# Antibody mutations against an ArsR/SmtB family transcription factor

The target is an ArsR/SmtB family metalloregulator from Roseibium: MCSATTEGLVPSEDERLATVYRALAHPARLAILRRLRSEPGACCGDIVKCLPLAQSTVSQHLQALKDAGLLMCQVKGRCCHYRVNEAGLQFARAASADFLDEIRIVDATGSSDKAITAVEQPPVCCPEGADP

The starting antibody Fv, with heavy (H:) and light (L:) chains each numbered sequentially: VH: EVQLQESGPSLVKPSQTLSLTCSVTGDSVRSHRWSWIRKFPGNKLEYMGYIDHDGSTLYHPSLKSRISITRDTSKNQYYLQLNSVTTEDTATYYCARHILNYWGQGTSVTVSS VL: DIVLTQSPATLSVTPGDSVSLSCRASQSVDVLLHWYQQKSHESPRLLIKYAEFLHSGIPSRFSGSGSGTDFTLSINSVETEDFGMYFCQQRLSDLLTFGGGTKLEIK

Here is the predicted structure of the unmutated complex.
Amino acid sequence: MCSATTEGLVPSEDERLATVYRALAHPARLAILRRLRSEPGACCGDIVKCLPLAQSTVSQHLQALKDAGLLMCQVKGRCCHYRVNEAGLQFARAASADFLDEIRIVDATGSSDKAITAVEQPPVCCPEGADP
Amino acid sequence: EVQLQESGPSLVKPSQTLSLTCSVTGDSVRSHRWSWIRKFPGNKLEYMGYIDHDGSTLYHPSLKSRISITRDTSKNQYYLQLNSVTTEDTATYYCARHILNYWGQGTSVTVSS
Amino acid sequence: DIVLTQSPATLSVTPGDSVSLSCRASQSVDVLLHWYQQKSHESPRLLIKYAEFLHSGIPSRFSGSGSGTDFTLSINSVETEDFGMYFCQQRLSDLLTFGGGTKLEIK
Repeated sequence: MCSATTEGLVPSEDERLATVYRALAHPARLAILRRLRSEPGACCGDIVKCLPLAQSTVSQHLQALKDAGLLMCQVKGRCCHYRVNEAGLQFARAASADFLDEIRIVDATGSSDKAITAVEQPPVCCPEGADP
Repeated sequence: EVQLQESGPSLVKPSQTLSLTCSVTGDSVRSHRWSWIRKFPGNKLEYMGYIDHDGSTLYHPSLKSRISITRDTSKNQYYLQLNSVTTEDTATYYCARHILNYWGQGTSVTVSS
Repeated sequence: DIVLTQSPATLSVTPGDSVSLSCRASQSVDVLLHWYQQKSHESPRLLIKYAEFLHSGIPSRFSGSGSGTDFTLSINSVETEDFGMYFCQQRLSDLLTFGGGTKLEIK
């Protein structure tokens, strides 16, 4: 990404938030996060037992979540012990809420909740397991 | 571009009500959370409270009995009322949007007899 | 209330120096801490969001770090326009609180 070169290392909030959204945009990764909240410190092998996925696919999901700052791991022997990264989660929650509040649409009656209540189809996503 | 401008009296007598207006352009007061902040002599900042997009309010506990924040969506303005002022309410008053990323210029208010 | 304690109260430096300003919270605010600059006769200006992210238009000589209770604002090679007040602000609570400020002044 060329956008980070001009004034040195200038962190972009939107780039970080988009990375979080990409990491969360897969049902398996949501399931992994729920599992790790209830069972902190699980290894990839433990997680594989609970998902209908190959170990290599689960490992790729774990790496994507870790790269987005949503997981941390501690290597012990042959295994990473994963847990949710609370600071990354707090950023994701606060920054996402702030962004969505900023783009709120206000209808002609003054109700912010009614302008979008018509259900839109989910956007067409990339094939399952594809990188963003 | 979003702009905020405070207006109101620069001098208020003790025991009276301070009333300030924030005029907003480039955005709607119905769309965001809008705040009042004041800076005392000596550079201390105090968050006074907000009015949110749904009209709900939150006030600093020390001001709760004296403060009211309201809005007029047809004028795209929101307001601060502070009752029963004392000289300790002398400050520069600011309106601000959302995560405090847009601020008005500030208006200096002196409370003295 | 979440109390933010800034230190030092005043920091006297020569342009070109690199400096760090401290903000300590009375309880964890995770990364929900912002930094503001206020020059004489101006409104506060948002510098840093969520402990580390530069707000749009802020020069890269500013950086932020920290989480939990200890936070730092760093200015690499202070410029003459950087003198003024610096405030930290938490937003873990909707009742926002500010630190007492650090005055950055020319030596």

All structures and effects described here come from computer predictions of the interface, and none is measured.

## Round 1: L:R91Y

What happens when L:Arg91 becomes tyrosine? The mutation is predicted to be harmless, with no clear gain. A salt bridge to target Asp98 gives way to contact with Ala94 and a backbone hydrogen bond to Gln90. The antibody also repositions: H:His32 bonds to Asp101, contacts with Arg104 are lost, and H:Arg33 nears the similarly charged Arg93. These changes may cancel out. The starting design remains the template, the best design so far.

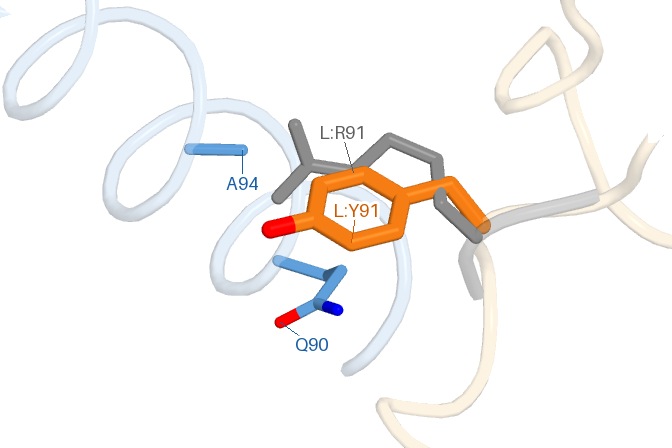
L:R91Y near Gln90 and Ala94, with the old binder overlaid on the new pose, the old side chain gray, the new one orange and target residues blue. The close-ups each come from a single predicted structure, whose polar contacts are dashed; the discussion ignores those that don't recur across predictions.

## Round 2: L:D30N

How does an amide compare with the acid at L:30? Asparagine is predicted to stabilize the complex, and it joins the template. It still rests against target Gln90, though without the aspartate's hydrogen bond, while H:His98 gains a hydrogen bond to Asp98. Removing a negative charge near target Glu86 may contribute.

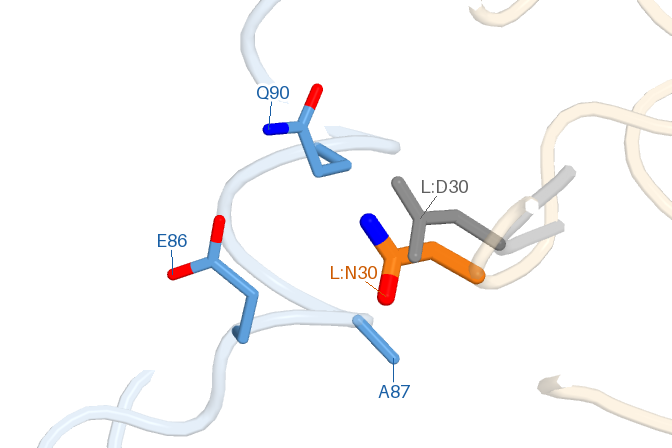
L:D30N with target Glu86, Ala87 and Gln90.

## Round 3: L:K49A

What does alanine do in place of the framework residue L:Lys49? It is predicted to destabilize the complex, so lysine stays. Lysine forms a salt bridge with target Glu13, which alanine hardly reaches. A new hydrogen bond from L:His55 to Glu13 apparently cannot replace the charge pair.

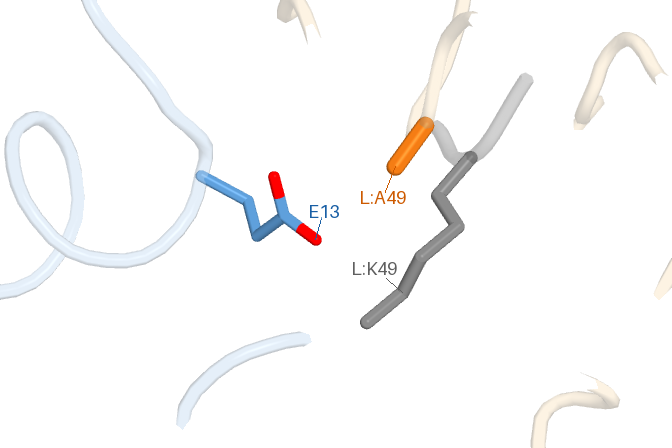
L:K49A with target Glu13.

## Round 4: L:E52L

How does leucine fare at L:52? Predicted stability is about the same, and the template keeps glutamate. The salt bridge with target Arg16 disappears, leaving only a glancing contact with Val10. This charge pair seems to contribute little, perhaps because water competes for both partners.

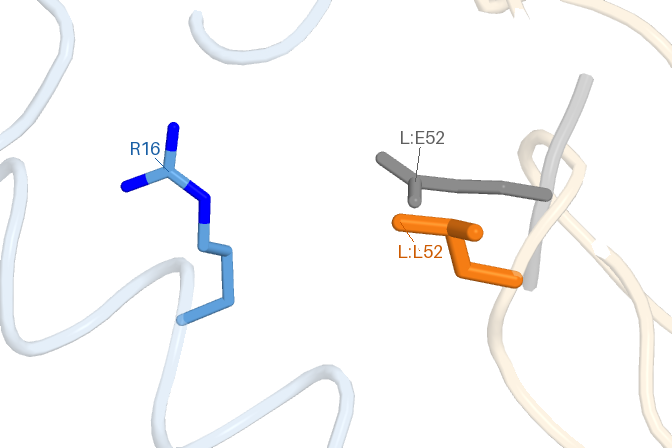
L:E52L with target Arg16.

## Round 5: H:H53Y

What follows from exchanging the ring at H:53? Tyrosine is predicted to be neutral and is not adopted. Both histidine and tyrosine lie against target Arg104, and the larger ring finds no new partner.

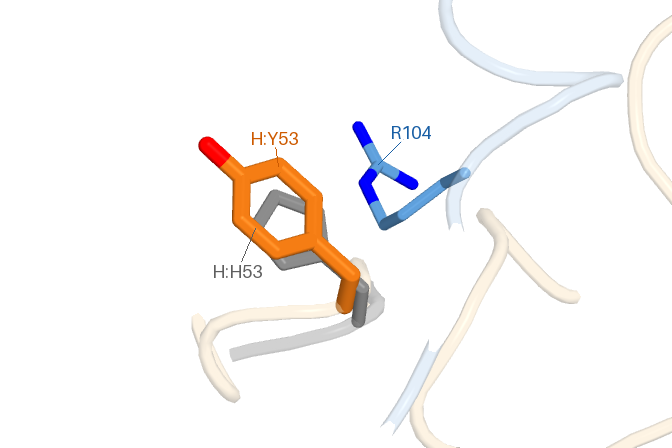
H:H53Y with target Arg104.

## Round 6: H:H32I

What is the effect of isoleucine at H:32? The mutation is predicted to be helpful and is carried forward. In the template, histidine contacts target Glu102, whereas isoleucine lies against both Asp101 and Glu102. H:His98 moves its hydrogen bond from Asp98 to Glu102 and nestles against both, while H:Arg30 loses contact with Gly110. Acidic side chains have carbon stems that a nonpolar group can cover, so the gain may reflect a closer fit along this helix.

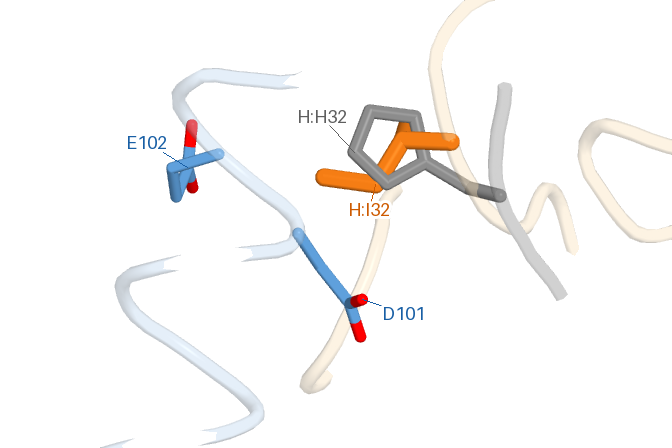
H:H32I with target Asp101 and Glu102.

## Round 7: H:R30N

What happens when H:Arg30 becomes asparagine? The complex is predicted to be about as stable as before, so the template stands. Arginine touches target Val106 and hydrogen-bonds to the Asp107 backbone, while asparagine only grazes Val106 and Gly110. Contacts with this stretch of loop appear to matter little.

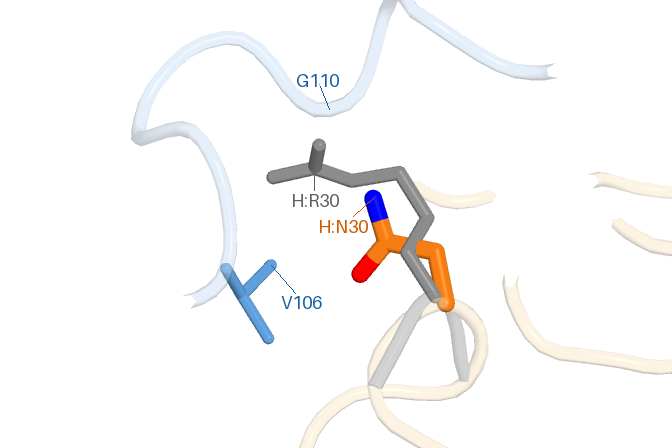
H:R30N near target Val106 and Gly110, with the old binder overlaid on the new pose.

## Round 8: L:F53N

How does a small polar residue compare with L:Phe53? Asparagine is predicted to be harmless but brings no advantage, and phenylalanine is retained. The ring spans target Val10, Ser12, Glu13, Arg16 and Phe91. Asparagine keeps the Phe91 contact and hydrogen-bonds to Arg16, while L:Val31 reaches Gln90. These additions may offset the lost coverage.

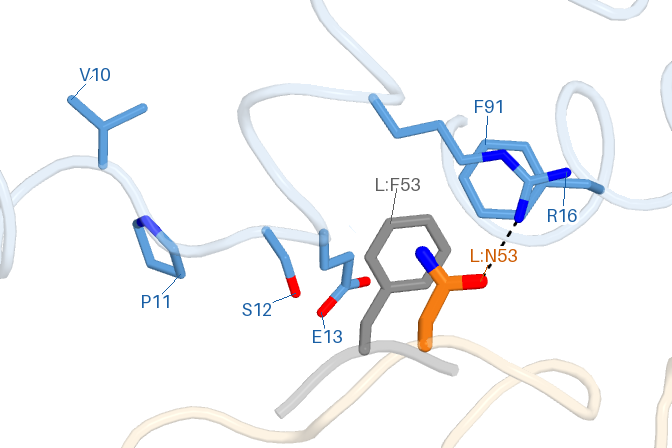
L:F53N with target Val10, Pro11, Ser12, Glu13, Arg16 and Phe91.

## Round 9: H:I32L

What does leucine, an isomer of isoleucine, do at H:32? It is predicted to be harmful, and the template keeps isoleucine. Both residues contact target Asp101 and Glu102, so their direct partners do not explain the difference. With leucine, however, H:His98 loses its hydrogen bond to Glu102, although H:Arg30 gains one to the Ala108 backbone. Isoleucine branches closer to the main chain, which may better support the neighboring geometry.

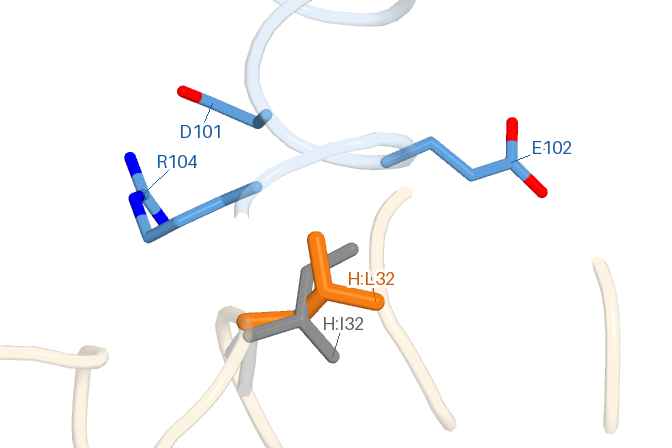
H:I32L with target Asp101, Glu102 and Arg104.

## Round 10: L:V31T

What comes of putting a hydroxyl at L:31? Threonine has little predicted effect and is set aside. It only brushes target Phe91, which valine sits against, and L:Tyr50 loses contact with Ala94. In possible compensation, L:Asn30 trades its packing against Gln90 for a hydrogen bond and reaches Ala87, while H:His98 bonds to the Asp98 backbone.

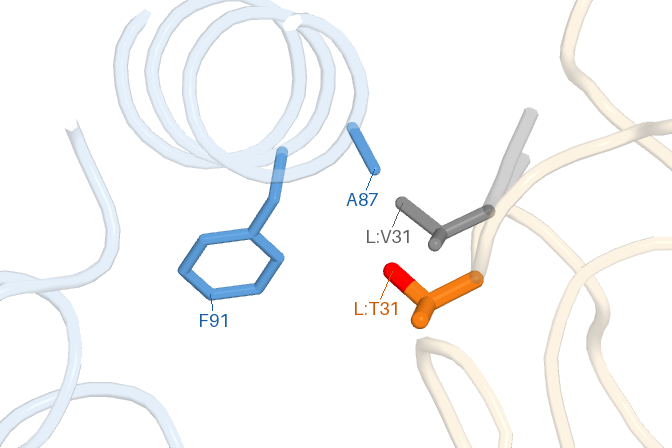
L:V31T with target Ala87 and Phe91.

## Round 11: L:N30Y

How does tyrosine perform at L:30? This mutation is predicted to stabilize the complex and enters the template. Asparagine contacts only target Gln90, but the ring extends across Glu86, Ala87 and Gln90, and L:Leu32 now meets Gln90 too. Tyrosine is uncharged like asparagine and covers more of the helix, which plausibly explains why it outdoes both earlier residues.

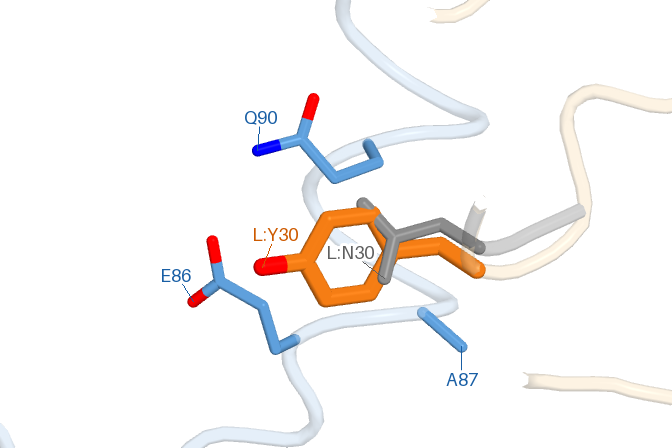
L:N30Y with target Glu86, Ala87 and Gln90.

## Round 12: L:L32V

What does shortening L:Leu32 to valine do? The predicted effect is negligible, so leucine remains. Contact moves from target Gln90 to Ala94, a helical turn away, apparently an even exchange.

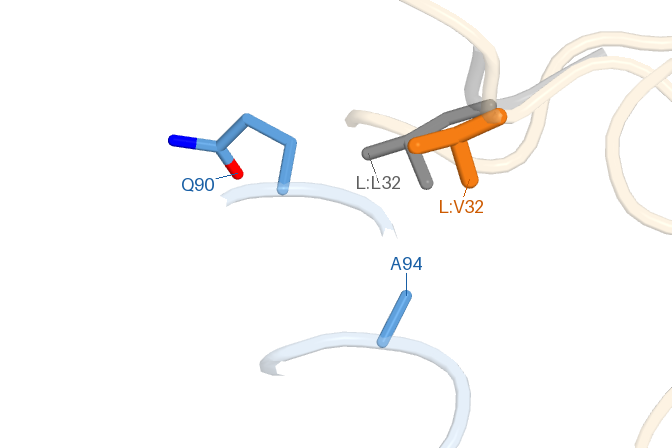
L:L32V with target Gln90 and Ala94.

## Round 13: H:R30N

How does asparagine at H:30 behave in the current template? It is again predicted to be neutral, and arginine stays. By now arginine only skims target Val106, Asp107, Thr109 and Gly110, and asparagine skims Val106, so there seems to be little to lose.

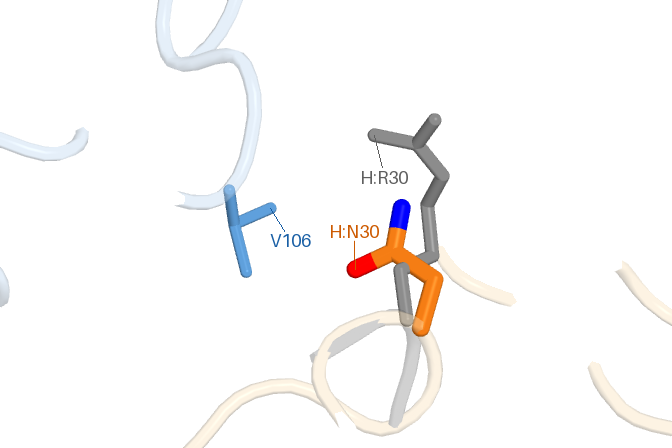
H:R30N near target Val106, with the old binder overlaid on the new pose.

## Round 14: L:V31Y

What is the result of an aromatic ring at L:31? Tyrosine is predicted to leave stability much as it is, and valine is kept. The ring meets target Ala87 instead of Phe91. Elsewhere, H:Arg30 settles against Val106, H:His53 hydrogen-bonds to Arg104 and H:His98 bonds to the Asp98 backbone. The contacts do not explain why these additions bring no net gain.

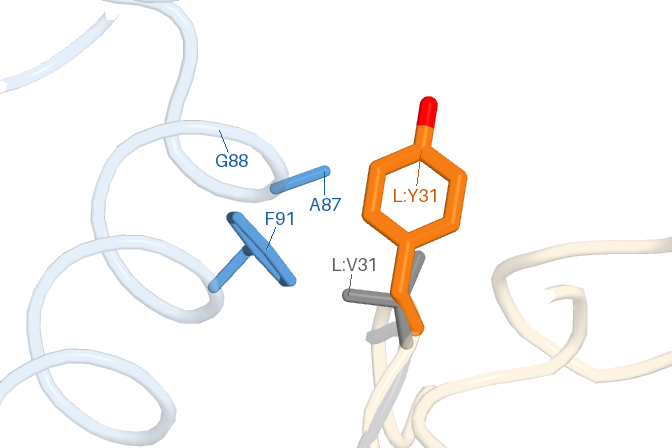
L:V31Y with target Ala87, Gly88 and Phe91.

## Round 15: H:H53K

What does a positive charge do at H:53? Lysine is predicted to be harmless without being helpful, and the template is unchanged. Like histidine, it lies along target Arg104. It adds a salt bridge to Asp101 but brings its charge near that of Arg104, so attraction and repulsion may balance.

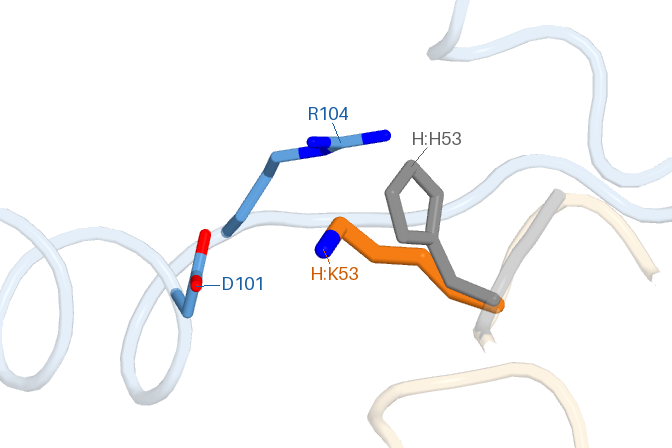
H:H53K with target Asp101 and Arg104.

## The resulting design

The best design is the template from round 11: VH: EVQLQESGPSLVKPSQTLSLTCSVTGDSVRSIRWSWIRKFPGNKLEYMGYIDHDGSTLYHPSLKSRISITRDTSKNQYYLQLNSVTTEDTATYYCARHILNYWGQGTSVTVSS VL: DIVLTQSPATLSVTPGDSVSLSCRASQSVYVLLHWYQQKSHESPRLLIKYAEFLHSGIPSRFSGSGSGTDFTLSINSVETEDFGMYFCQQRLSDLLTFGGGTKLEIK

It differs from the start by H:H32I and L:D30Y, the latter reached through asparagine. Its complex is predicted to be far more stable than the starting one, and its interface is modelled with confidence.

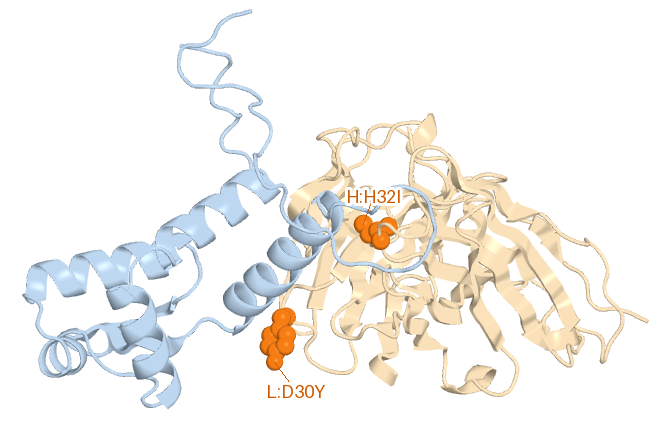
The whole final complex, with the target pale blue, the binder pale orange and side chains that differ from the start shown as orange spheres.

## What this target wants from a binder

The predictions favor close coverage of the target helix running from Glu86 to Glu102, together with a positive partner for Glu13. That means a broad, uncharged ring at L:30 over Glu86, Ala87 and Gln90, isoleucine at H:32 against Asp101 and Glu102, and lysine at L:49.

The modelled interface also rests on L:Tyr50, which covers Glu13, Phe91, Ala94 and Ala95 and hydrogen-bonds to Asp98. H:Arg97 and H:His98 engage Glu102, H:Ile99 touches Asp98, and the H:Ser31 backbone bonds to Arg104. These residues are never mutated, so their individual importance is untested.

H:30, H:53, L:31, L:32, L:52, L:53 and L:91 tolerate the substitutions tried without clear predicted gain, although tyrosine at L:91 rearranges the complex. The predictions argue against restoring aspartate at L:30, trimming L:Lys49 to alanine, or treating leucine as equivalent to isoleucine at H:32. They also give no advantage to a new salt bridge that puts a positive charge beside target Arg104.